# Designing a nanobody against microsporidian transcription elongation factor 1 homolog

The target, transcription elongation factor 1 homolog from Microsporidia: MGRKKVRRAKIKKPRTILPLEKRFACPKCNQDSVVQCKVIKHQSKGYAICTVCQAQFRCEANNLTNPIDIYSEWIDECNK

The starting nanobody, numbered sequentially along its chain: QVQLVETGGGLVQAGGSLRLSCVASGGTDSIISVGWFRQAPGKERDFVAGISWSDGSTYYQDSVKGRFTISRDNAKNTVYLQMNSLKPEDTAVYYCKALYIDYYGGGDFAPVWGRGTLVTVSS

The two are predicted to dock like this:
Amino acid sequence: MGRKKVRRAKIKKPRTILPLEKRFACPKCNQDSVVQCKVIKHQSKGYAICTVCQAQFRCEANNLTNPIDIYSEWIDECNK
Amino acid sequence: QVQLVETGGGLVQAGGSLRLSCVASGGTDSIISVGWFRQAPGKERDFVAGISWSDGSTYYQDSVKGRFTISRDNAKNTVYLQMNSLKPEDTAVYYCKALYIDYYGGGDFAPVWGRGTLVTVSS
């Protein structure tokens, strides 16, 4: 449904440098450690975004999808 | 919320230089990337250059490498595009785009665009 599910909850924003446990190389600009991946569960979607060149990839996701799965699909698409 | 204002566009002769500025305001600590895009008449908006907010890494479209330089002034929340050796094919409206984290929208990645600044390069 189109109604926002998390209307009052705010994800805490850290005051210090955000620890990036997994960052990936961008297949478009070839910069290391610049891609971030996110599962948006309420939309059943996965996103991968390069924080330098802003290239992005979107795919279907479910409650079993991990960030690395999204990145792997993007790499597979780029190698076709 | 994040807002972007571009300045520095204008008319310049081929071989000349211009410096564009993109001033960010609002929740600027949520920005993760800023890039410059351009749109020539009748064309799609194309990537020109980008800079990572966290480590300052940069990337350029091939057609502008060696001529354009993107940079950031952390103290002024400003991103610059220094454009040298300008050619008539560089004529376009130049847009600044930021990617930020929308903490109220579940932490999604969100774009914001500036209004654009016109660059005209005459021969």
């Amino acid at each position: 449904m189109g109604r926002k599910k998390v209307r009052r909850a705010k994800i805490k924003k850290p005051r210090t440098i955000l620890p990036l446990e997994k960052r990936f190389a961008c297949p478009k600009c070839n910069q290391d450690s610049v891609v971030q991946c996110k599962v948006i569960k309420h939309q059943s979607k996965g996103y991968a975004i390069c924080t330098v060149c802003q290239a992005q990839f979107r795919c279907e996701a479910n409650n079993l999808t991990n960030p690395i799965d999204i990145y792997s699909e993007w790499i597979d698409e780029c190698n076709k | 919320q994040v807002q972007l204002v571009e300045t520095g566009g204008g008319l310049v002769q081929a071989g000349g230089s211009l410096r564009l500025s993109c001033v960010a305001s609002g929740g600027t600590d949520s920005i993760i990337s800023v890039g410059w895009f351009r749109q020539a008449p009748g064309k799609e908006r194309d990537f020109v250059a980008g800079i990572s907010w966290s480590d300052g890494s940069t990337y350029y479209q091939d057609s502008v490498k060696g001529r354009f330089t993107i940079s950031r002034d952390n103290a002024k929340n400003t991103v610059y595009l220094q454009m040298n050796s300008l050619k008539p094919e560089d004529t376009a409206v130049y847009y600044c785009k930021a990617l930020y984290i929308d903490y109220y929208g579940g932490g999604d990645f969100a774009p914001v665009w500036g209004r654009g600044t016109l660059v005209t390069v005459s021969s």

All structures and binding effects described here come from computation rather than experiment.

## Around target Thr51, Val52 and Gln54

Q: What does the nanobody replacement Lys97→Arg do in CDR3?

A: Predicted affinity is essentially unchanged, and the starting design remains the parent sequence. Like lysine, arginine packs against target Gln54 and hydrogen-bonds to it, including through the nanobody backbone. Either long, basic side chain appears able to do this job.

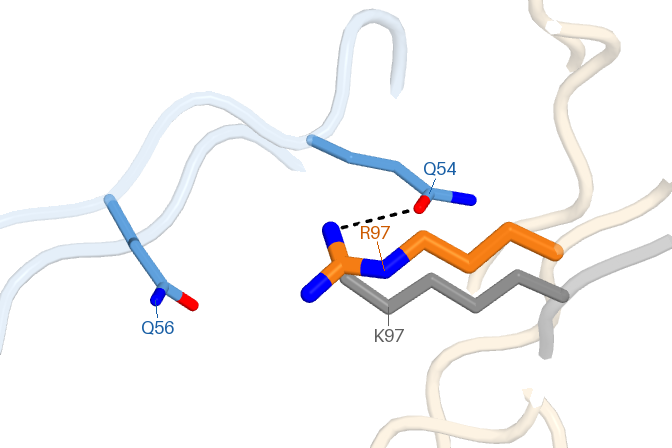
Lys97→Arg beside target Gln54 and Gln56, with the old side chain in gray, the new one in orange and target residues in blue. Each close-up shows one of several predicted models, with close polar atoms joined by dashes; the description keeps to bonds found in a majority of the models.

Q: What follows from Ser52→Asp in CDR2?

A: The replacement is predicted to stabilize the complex, and this variant becomes the parent sequence. Serine only grazes target Thr51 and Val52, whereas aspartate packs against Thr51 and hydrogen-bonds to it. Nanobody Tyr59 also gains contact with target Val52. The carboxylate reaches farther than a serine hydroxyl and is a good acceptor, which probably explains the gain.

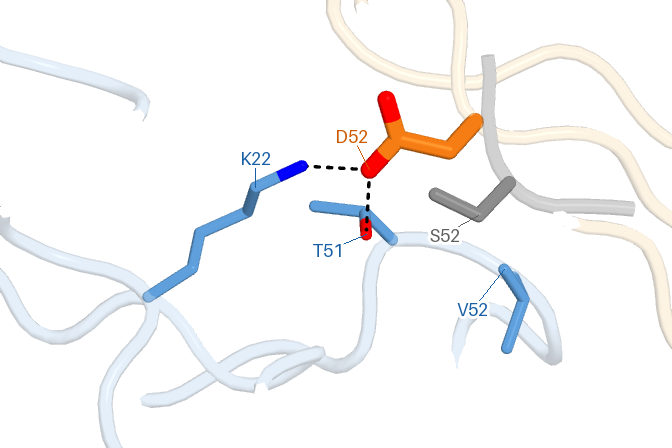
Ser52→Asp with target Lys22, Thr51 and Val52.

Q: How does Gly26→Ala/Gly50→Arg/Asp55→Glu, in CDR1 and CDR2, compare?

A: Predicted affinity is much lower, so the parent sequence stays. The variant has no reliable modelled pose. In the parent, nanobody Gly26 and Asp55 make no lasting contact with the target, while Gly50 lies just within reach of target Val52. A long arginine could crowd that spot, though this variant cannot separate its effect from the others.

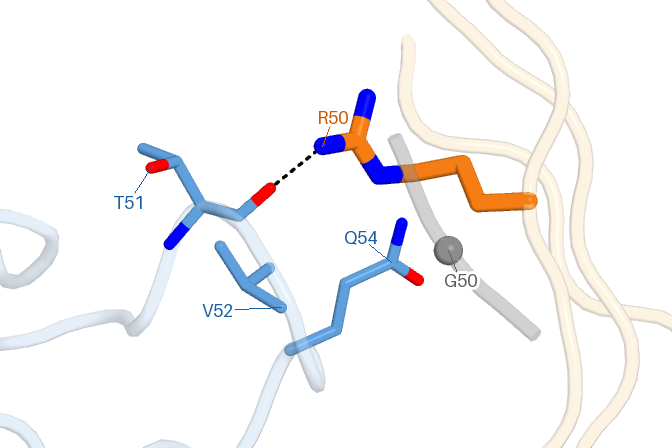
Gly50→Arg near target Thr51, Val52 and Gln54.

Q: What happens when Ser33→Ala/Gly35→Ser/Lys97→Arg alters CDR1 and CDR3?

A: The combination is computed to be highly unfavorable and is dropped. No dependable pose emerges. Nanobody Ser33 hydrogen-bonds to the backbone of target Thr51 and to Gln54, and alanine lacks its hydroxyl. Serine at 35 adds bulk where glycine skims target Gln54. Since Lys97→Arg is neutral in the starting design, suspicion falls on the CDR1 replacements.

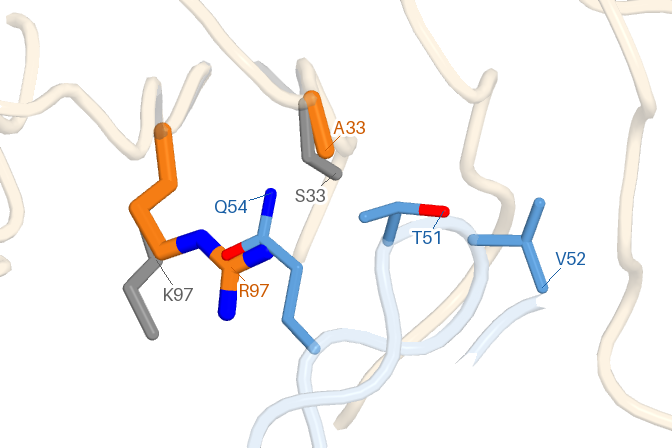
Lys97→Arg and Ser33→Ala, overlaid on the parent's pose, with target Thr51, Val52 and Gln54.

## Along target Lys10 to Pro14 and Gln36 to Ile49

Q: What is the effect of Gly26→Tyr/Ser57→Tyr/Tyr103→Thr, one replacement in each CDR?

A: This variant is predicted to destabilize the complex greatly and is not kept. The nanobody adopts a different pose. Its Tyr103 packs against target Lys13 and Pro14 in the parent, whereas Thr103 bonds through its backbone to target Gln43. Position 57 goes from brushing target Val52 to resting on target Arg23 and Ser33, and position 26 still has no stable partner. New contacts need not mean improvement when the whole binder has moved.

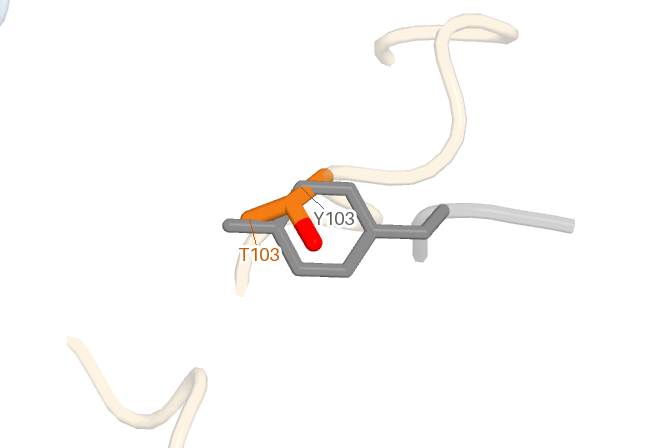
Tyr103→Thr, with the parent overlaid on the variant's pose and no target residue near enough to draw.

Q: How does the nanobody respond to Ile32→Val/Ser33→Asn in CDR1, together with Ile101→Leu in CDR3?

A: Predicted affinity is far lower, and the parent sequence is retained. The variant cannot be placed with confidence. Valine shortens a side chain that packs on target Ile49, and asparagine puts a larger amide where serine bonds to target Thr51 and Gln54. Nanobody Ile101 has only marginal contact with target Lys38, so the CDR1 changes seem the likelier cause.

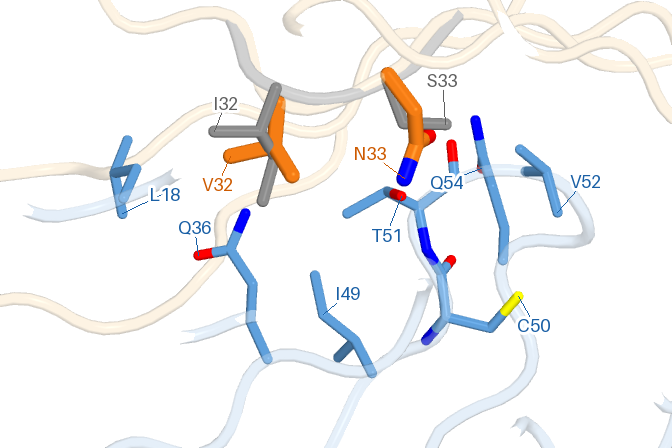
Ser33→Asn and Ile32→Val, overlaid on the parent's pose, near target Ile49, Thr51 and Gln54.

Q: What comes of Gly27→Thr/Asp108→Glu/Phe109→Tyr, in CDR1 and CDR3?

A: Predicted affinity is higher, and all three replacements enter the parent sequence. Glu108 keeps aspartate's packing and hydrogen bond with target Tyr47, and its longer side chain also bonds to target Gln43. Tyr109 preserves phenylalanine's packing on target Lys38, Tyr47 and Ile49, adding packing and a hydrogen bond with Gln36. Position 27 has no persistent contact before or after. Extending polar reach while preserving existing contacts plausibly helps, but no single replacement can be credited.

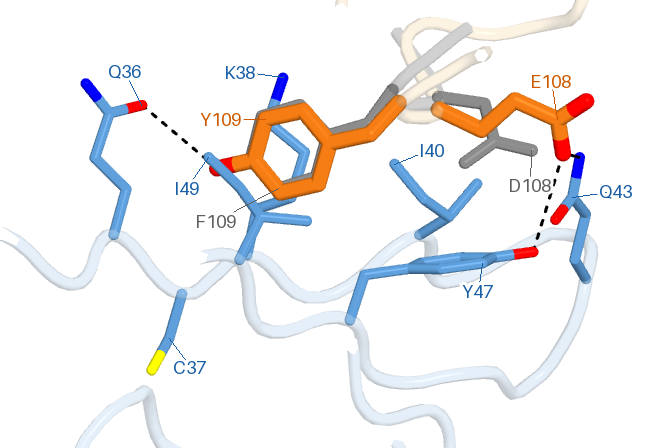
Phe109→Tyr and Asp108→Glu among target Gln36, Lys38, Gln43, Tyr47 and Ile49.

## The target's Cys29 and Cys53 loops and adjoining strands

Q: Where does Thr27→Tyr/Ser33→Gly/Tyr59→Ser, in CDR1 and CDR2, leave the design?

A: It is computed to be very unfavorable, and the parent sequence stands. Gly33 loses serine's hydrogen bonds to target Thr51 and Gln54 and hardly reaches either. Nanobody Tyr59 covers target Cys29, Gln31, Val52 and Cys53, but the small serine retains only Val52. Nanobody Ile32 moves from target Ile49 to Thr51, and position 27 remains uninvolved. Shrinking two interface side chains together probably strips away too much contact.

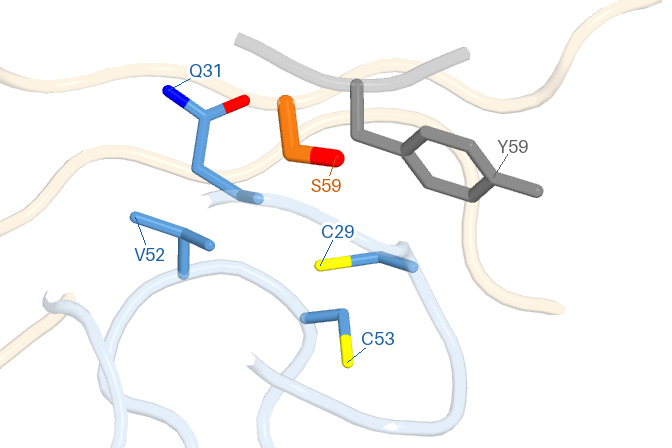
Tyr59→Ser facing target Cys29, Gln31, Val52 and Cys53.

Q: What results from Ile32→Leu/Asp52→Leu/Tyr109→Arg, spread across the three CDRs?

A: Predicted affinity is lower, so these replacements are discarded. Leu52 still packs on target Thr51, but cannot form aspartate's hydrogen bond to it or the salt bridge to target Arg23 seen in the current parent. Arg109 holds none of tyrosine's contacts with target Gln36, Lys38, Tyr47 and Ile49, and may be repelled by Lys38.

The pose shifts, with nanobody position 32 leaving target Ile49 for Thr16 and Ile17, and nanobody Ser33 losing its hold on target Gln54 and its packing on Thr51. New contacts from nanobody Phe37, Tyr59 and Tyr60 to target Cys53, Val34 and Gln31, respectively, apparently fail to compensate.

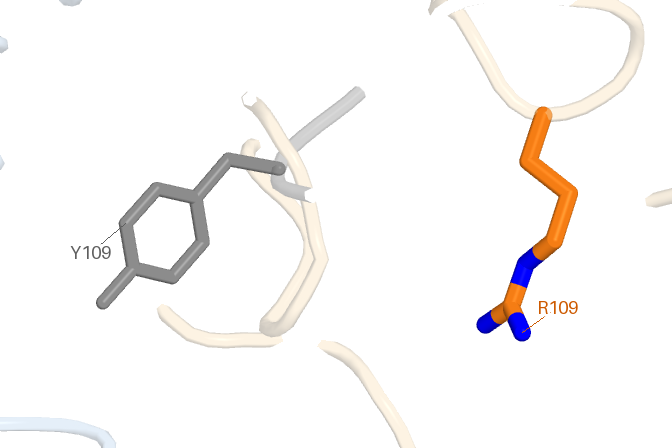
Tyr109→Arg, with the parent overlaid on the variant's pose and no target residue close enough to show.

Q: How does Ile51→Trp/Tyr103→Leu/Gly107→Leu fare in CDR2 and CDR3?

A: The set is predicted to destabilize the complex severely and is left behind. No trustworthy pose is found. In the parent, nanobody Ile51 lightly touches target Thr51 and Val52, Tyr103 grazes target Lys10, and the Gly107 backbone hydrogen-bonds to target Lys38. Leucine might obstruct that close backbone approach, or the bulky tryptophan might distort CDR2.

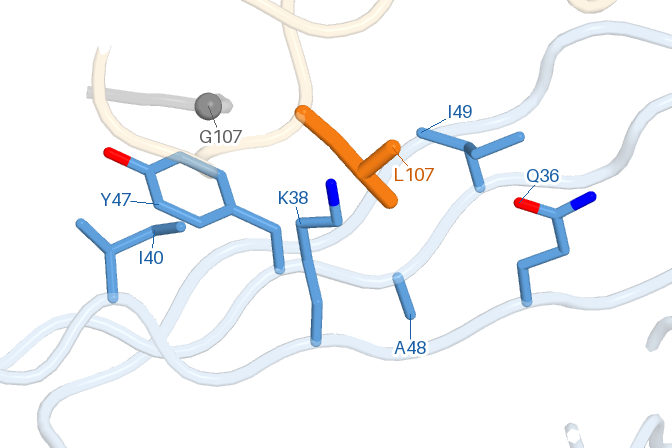
Gly107→Leu, overlaid on the parent's pose, near target Lys38, Ile40 and Tyr47.

## Facing target Ile49 and Gln54

Q: What does Leu99→Tyr do by itself in CDR3?

A: Predicted affinity is much lower, and the parent sequence keeps leucine. That side chain packs against target Ile49 and Gln54, while the tyrosine variant yields no convincing pose. The larger, stiffer ring may fit poorly in this particular sequence, but there are no modelled contacts to confirm it.

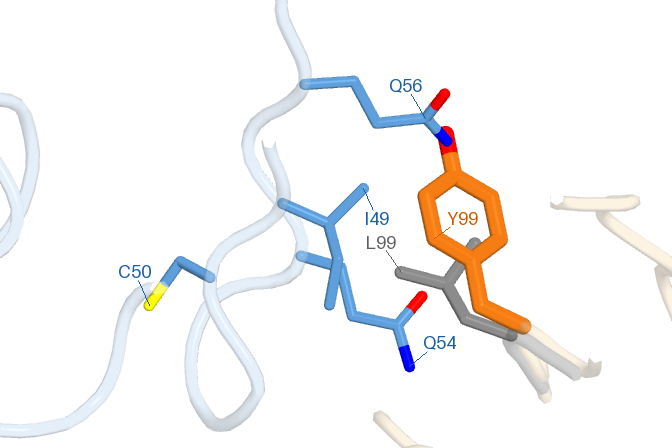
Leu99→Tyr, overlaid on the parent's pose, beside target Ile49, Gln54 and Gln56.

Q: What about Asp29→Glu/Ser33→Thr in CDR1, combined with Leu99→Asn?

A: This is computed to be strongly unfavorable and is not carried forward. The variant's placement is uncertain. Nanobody Asp29 has no regular partner in the parent. Threonine keeps a hydroxyl at 33 but adds a methyl group close to target Thr51 and Gln54, while asparagine offers a polar amide to the hydrophobic target Ile49. Either could account for the loss.

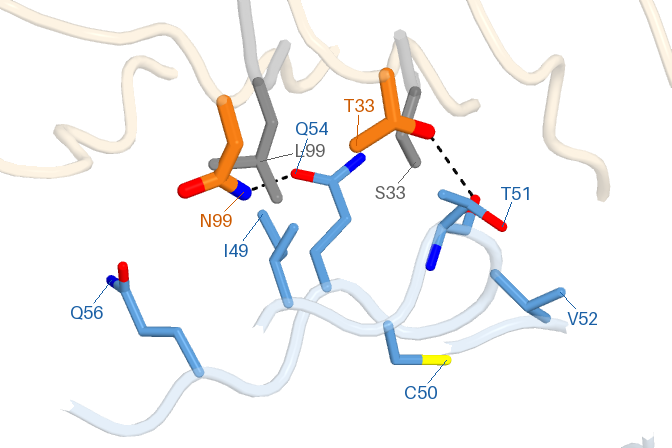
Ser33→Thr and Leu99→Asn near target Ile49, Thr51 and Gln54.

Q: What is the outcome of Tyr59→Arg/Leu99→Tyr/Gly105→Ser, in CDR2 and CDR3?

A: Together they are predicted to stabilize the complex, making this the new parent sequence. Arg59 gives up tyrosine's packing on target Gln31 and Cys53, keeps Cys29 and Val52, and hydrogen-bonds to the Cys29 backbone, a natural partner for a guanidinium group. Tyr99 packs on target Ile49 and Gln54 as leucine does, and Ser105 preserves glycine's backbone bond to target Gln43.

Elsewhere, the backbone of nanobody Thr58 gains a bond to target Gln31. Nanobody Tyr109 gains packing on target Ala48 but loses its Gln36 hydrogen bond, and nanobody Ser33 stops packing on target Gln54. Because Leu99→Tyr alone is computed to be very unfavorable, its effect seems to depend on one or both companions. The contacts do not reveal how.

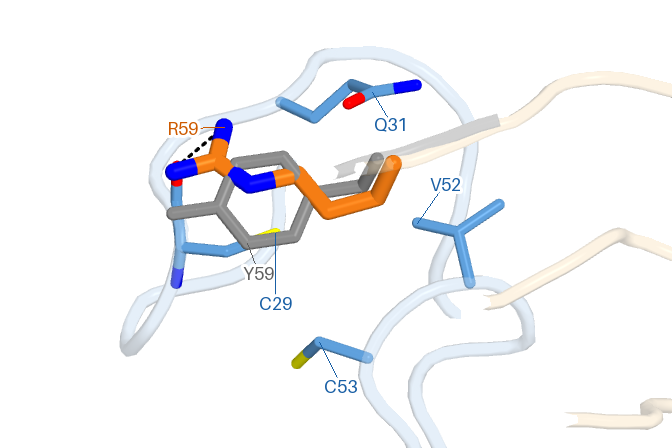
Tyr59→Arg with target Cys29, Gln31, Val52 and Cys53.

## The target's Cys50 to Gln54 segment and its neighbors

Q: What does the single CDR2 replacement Gly50→Gln do?

A: Predicted affinity is far lower, so glycine stays. Nanobody Gly50 sits at the edge of contact with target Val52, and glutamine leaves no credible pose. As with the earlier arginine, the likely problem is lack of room, or loss of a backbone shape that glycine permits. A residue can matter even when it makes almost no contact.

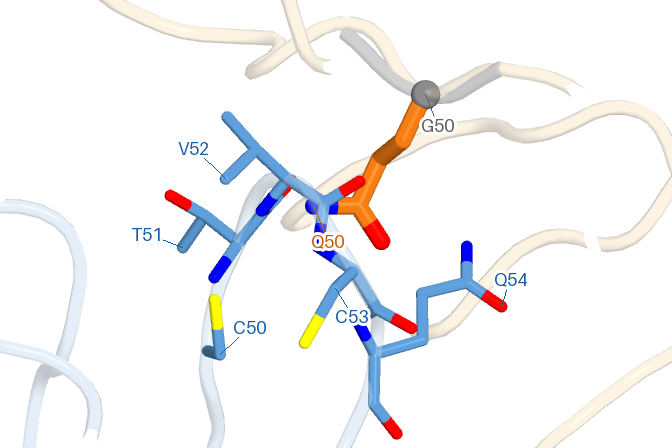
Gly50→Gln, overlaid on the parent's pose, beside target Thr51, Val52 and Cys53.

Q: How does Ser33→Asp/Gly50→Asp/Ser57→Thr, in CDR1 and CDR2, turn out?

A: The variant is predicted to destabilize the complex substantially and is set aside. Its pose is unresolved. Aspartate at 33 would normally be unable to donate serine's hydrogen bond to the target Thr51 backbone, and aspartate at 50 again adds a side chain next to target Val52. Nanobody Ser57 only skims target Gln31 and Val52, making it a weaker suspect.

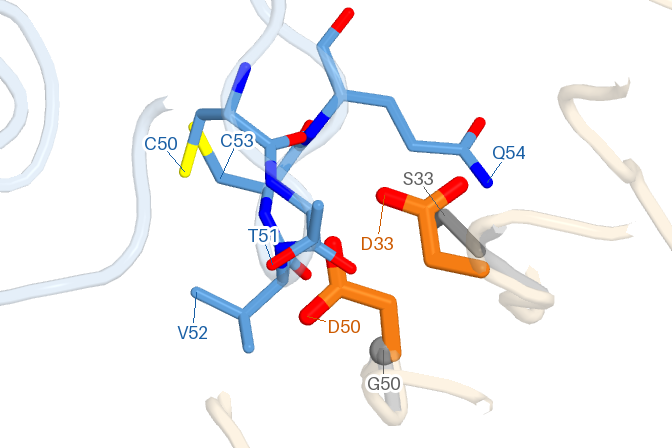
Ser33→Asp and Gly50→Asp, overlaid on the parent's pose, near target Thr51, Val52 and Gln54.

Q: What happens with Ser33→Tyr/Asp55→Phe/Ile101→Thr, one in each CDR?

A: Predicted affinity is much lower, leaving the parent sequence in place. No firm pose is obtained. Tyrosine carries its hydroxyl much farther out than serine, probably too far to reproduce the bonds to target Thr51 and Gln54. Nanobody Asp55 and Ile101 have only slight contact with target Arg23 and Lys38, respectively, although losing a negative charge near Arg23 may also cost something.

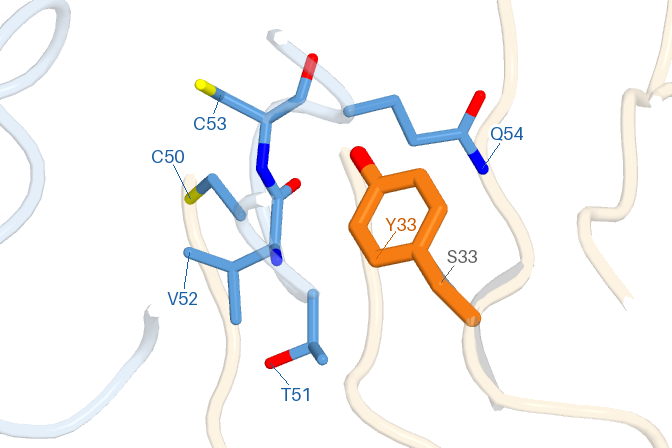
Ser33→Tyr, overlaid on the parent's pose, against target Thr51, Val52 and Gln54.

Q: What follows from Arg59→Tyr/Tyr99→Asn/Tyr109→Phe, in CDR2 and CDR3?

A: The combination is computed to be highly unfavorable and is not adopted. The variant has no well-supported pose. It removes the arginine that bonds to the target Cys29 backbone, the ring resting on target Ile49 and Gln54, and the hydroxyl of the ring spanning target Gln36, Lys38 and Tyr47 to Ile49. Tyr59 and Phe109 both occur in earlier parents, which points toward Asn99, though it is never tested alone.

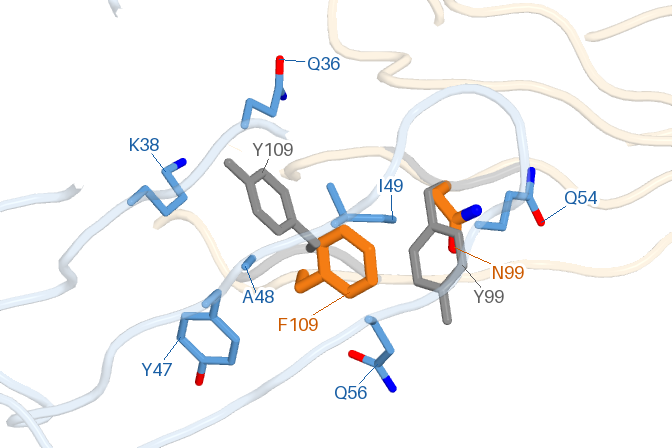
Tyr109→Phe and Tyr99→Asn, overlaid on the parent's pose, with target Gln36, Lys38, Tyr47, Ile49 and Gln54.

## The whole interface

The best design carries Gly27→Thr/Ser52→Asp/Tyr59→Arg/Leu99→Tyr/Gly105→Ser/Asp108→Glu/Phe109→Tyr. Its interface is modelled with confidence, and its predicted affinity is much higher than that of the starting nanobody.

Its sequence is: QVQLVETGGGLVQAGGSLRLSCVASGTTDSIISVGWFRQAPGKERDFVAGIDWSDGSTRYQDSVKGRFTISRDNAKNTVYLQMNSLKPEDTAVYYCKAYYIDYYSGGEYAPVWGRGTLVTVSS

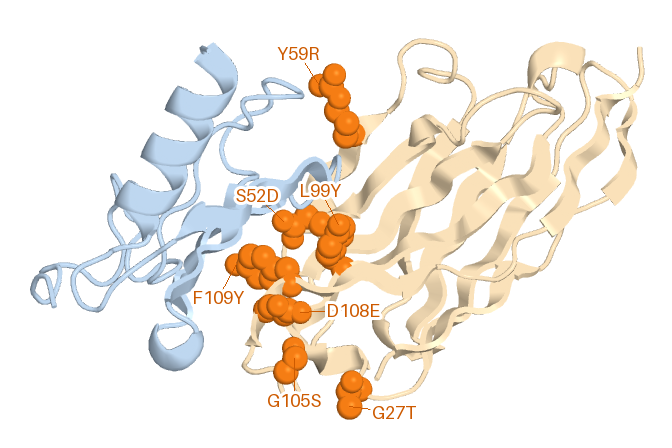
The complete final complex, with the target in pale blue, the nanobody in pale orange and side chains that differ from the start as orange spheres.

Around target Thr51 to Gln54, the predictions favor a small hydrogen-bond donor at nanobody position 33, glycine at 50, and aspartate at 52 to engage target Thr51 and Arg23. A long basic residue at 97 meets target Gln54, while framework Phe37 packs on Gln54 and Phe47 on Val52 and Cys53. Arginine at 59, in its final context, suits the target Cys29 backbone, beside the backbone bond from nanobody Thr58 to target Gln31.

Along the target's strands, the predictions favor a sizeable hydrophobic or aromatic residue at nanobody position 99 against target Ile49 and Gln54, with the choice of leucine or tyrosine depending on the rest of the sequence. They also favor glutamate at 108 against target Tyr47, an aromatic ring at 109, and small residues at 105 and 107, whose backbones bond to target Gln43 and Lys38.

The predictions argue against adding a side chain at nanobody position 50. They also disfavor every variant that replaces Ser33, puts asparagine at 99 or removes the ring at 109, although those changes always come with others and their individual costs remain inferences.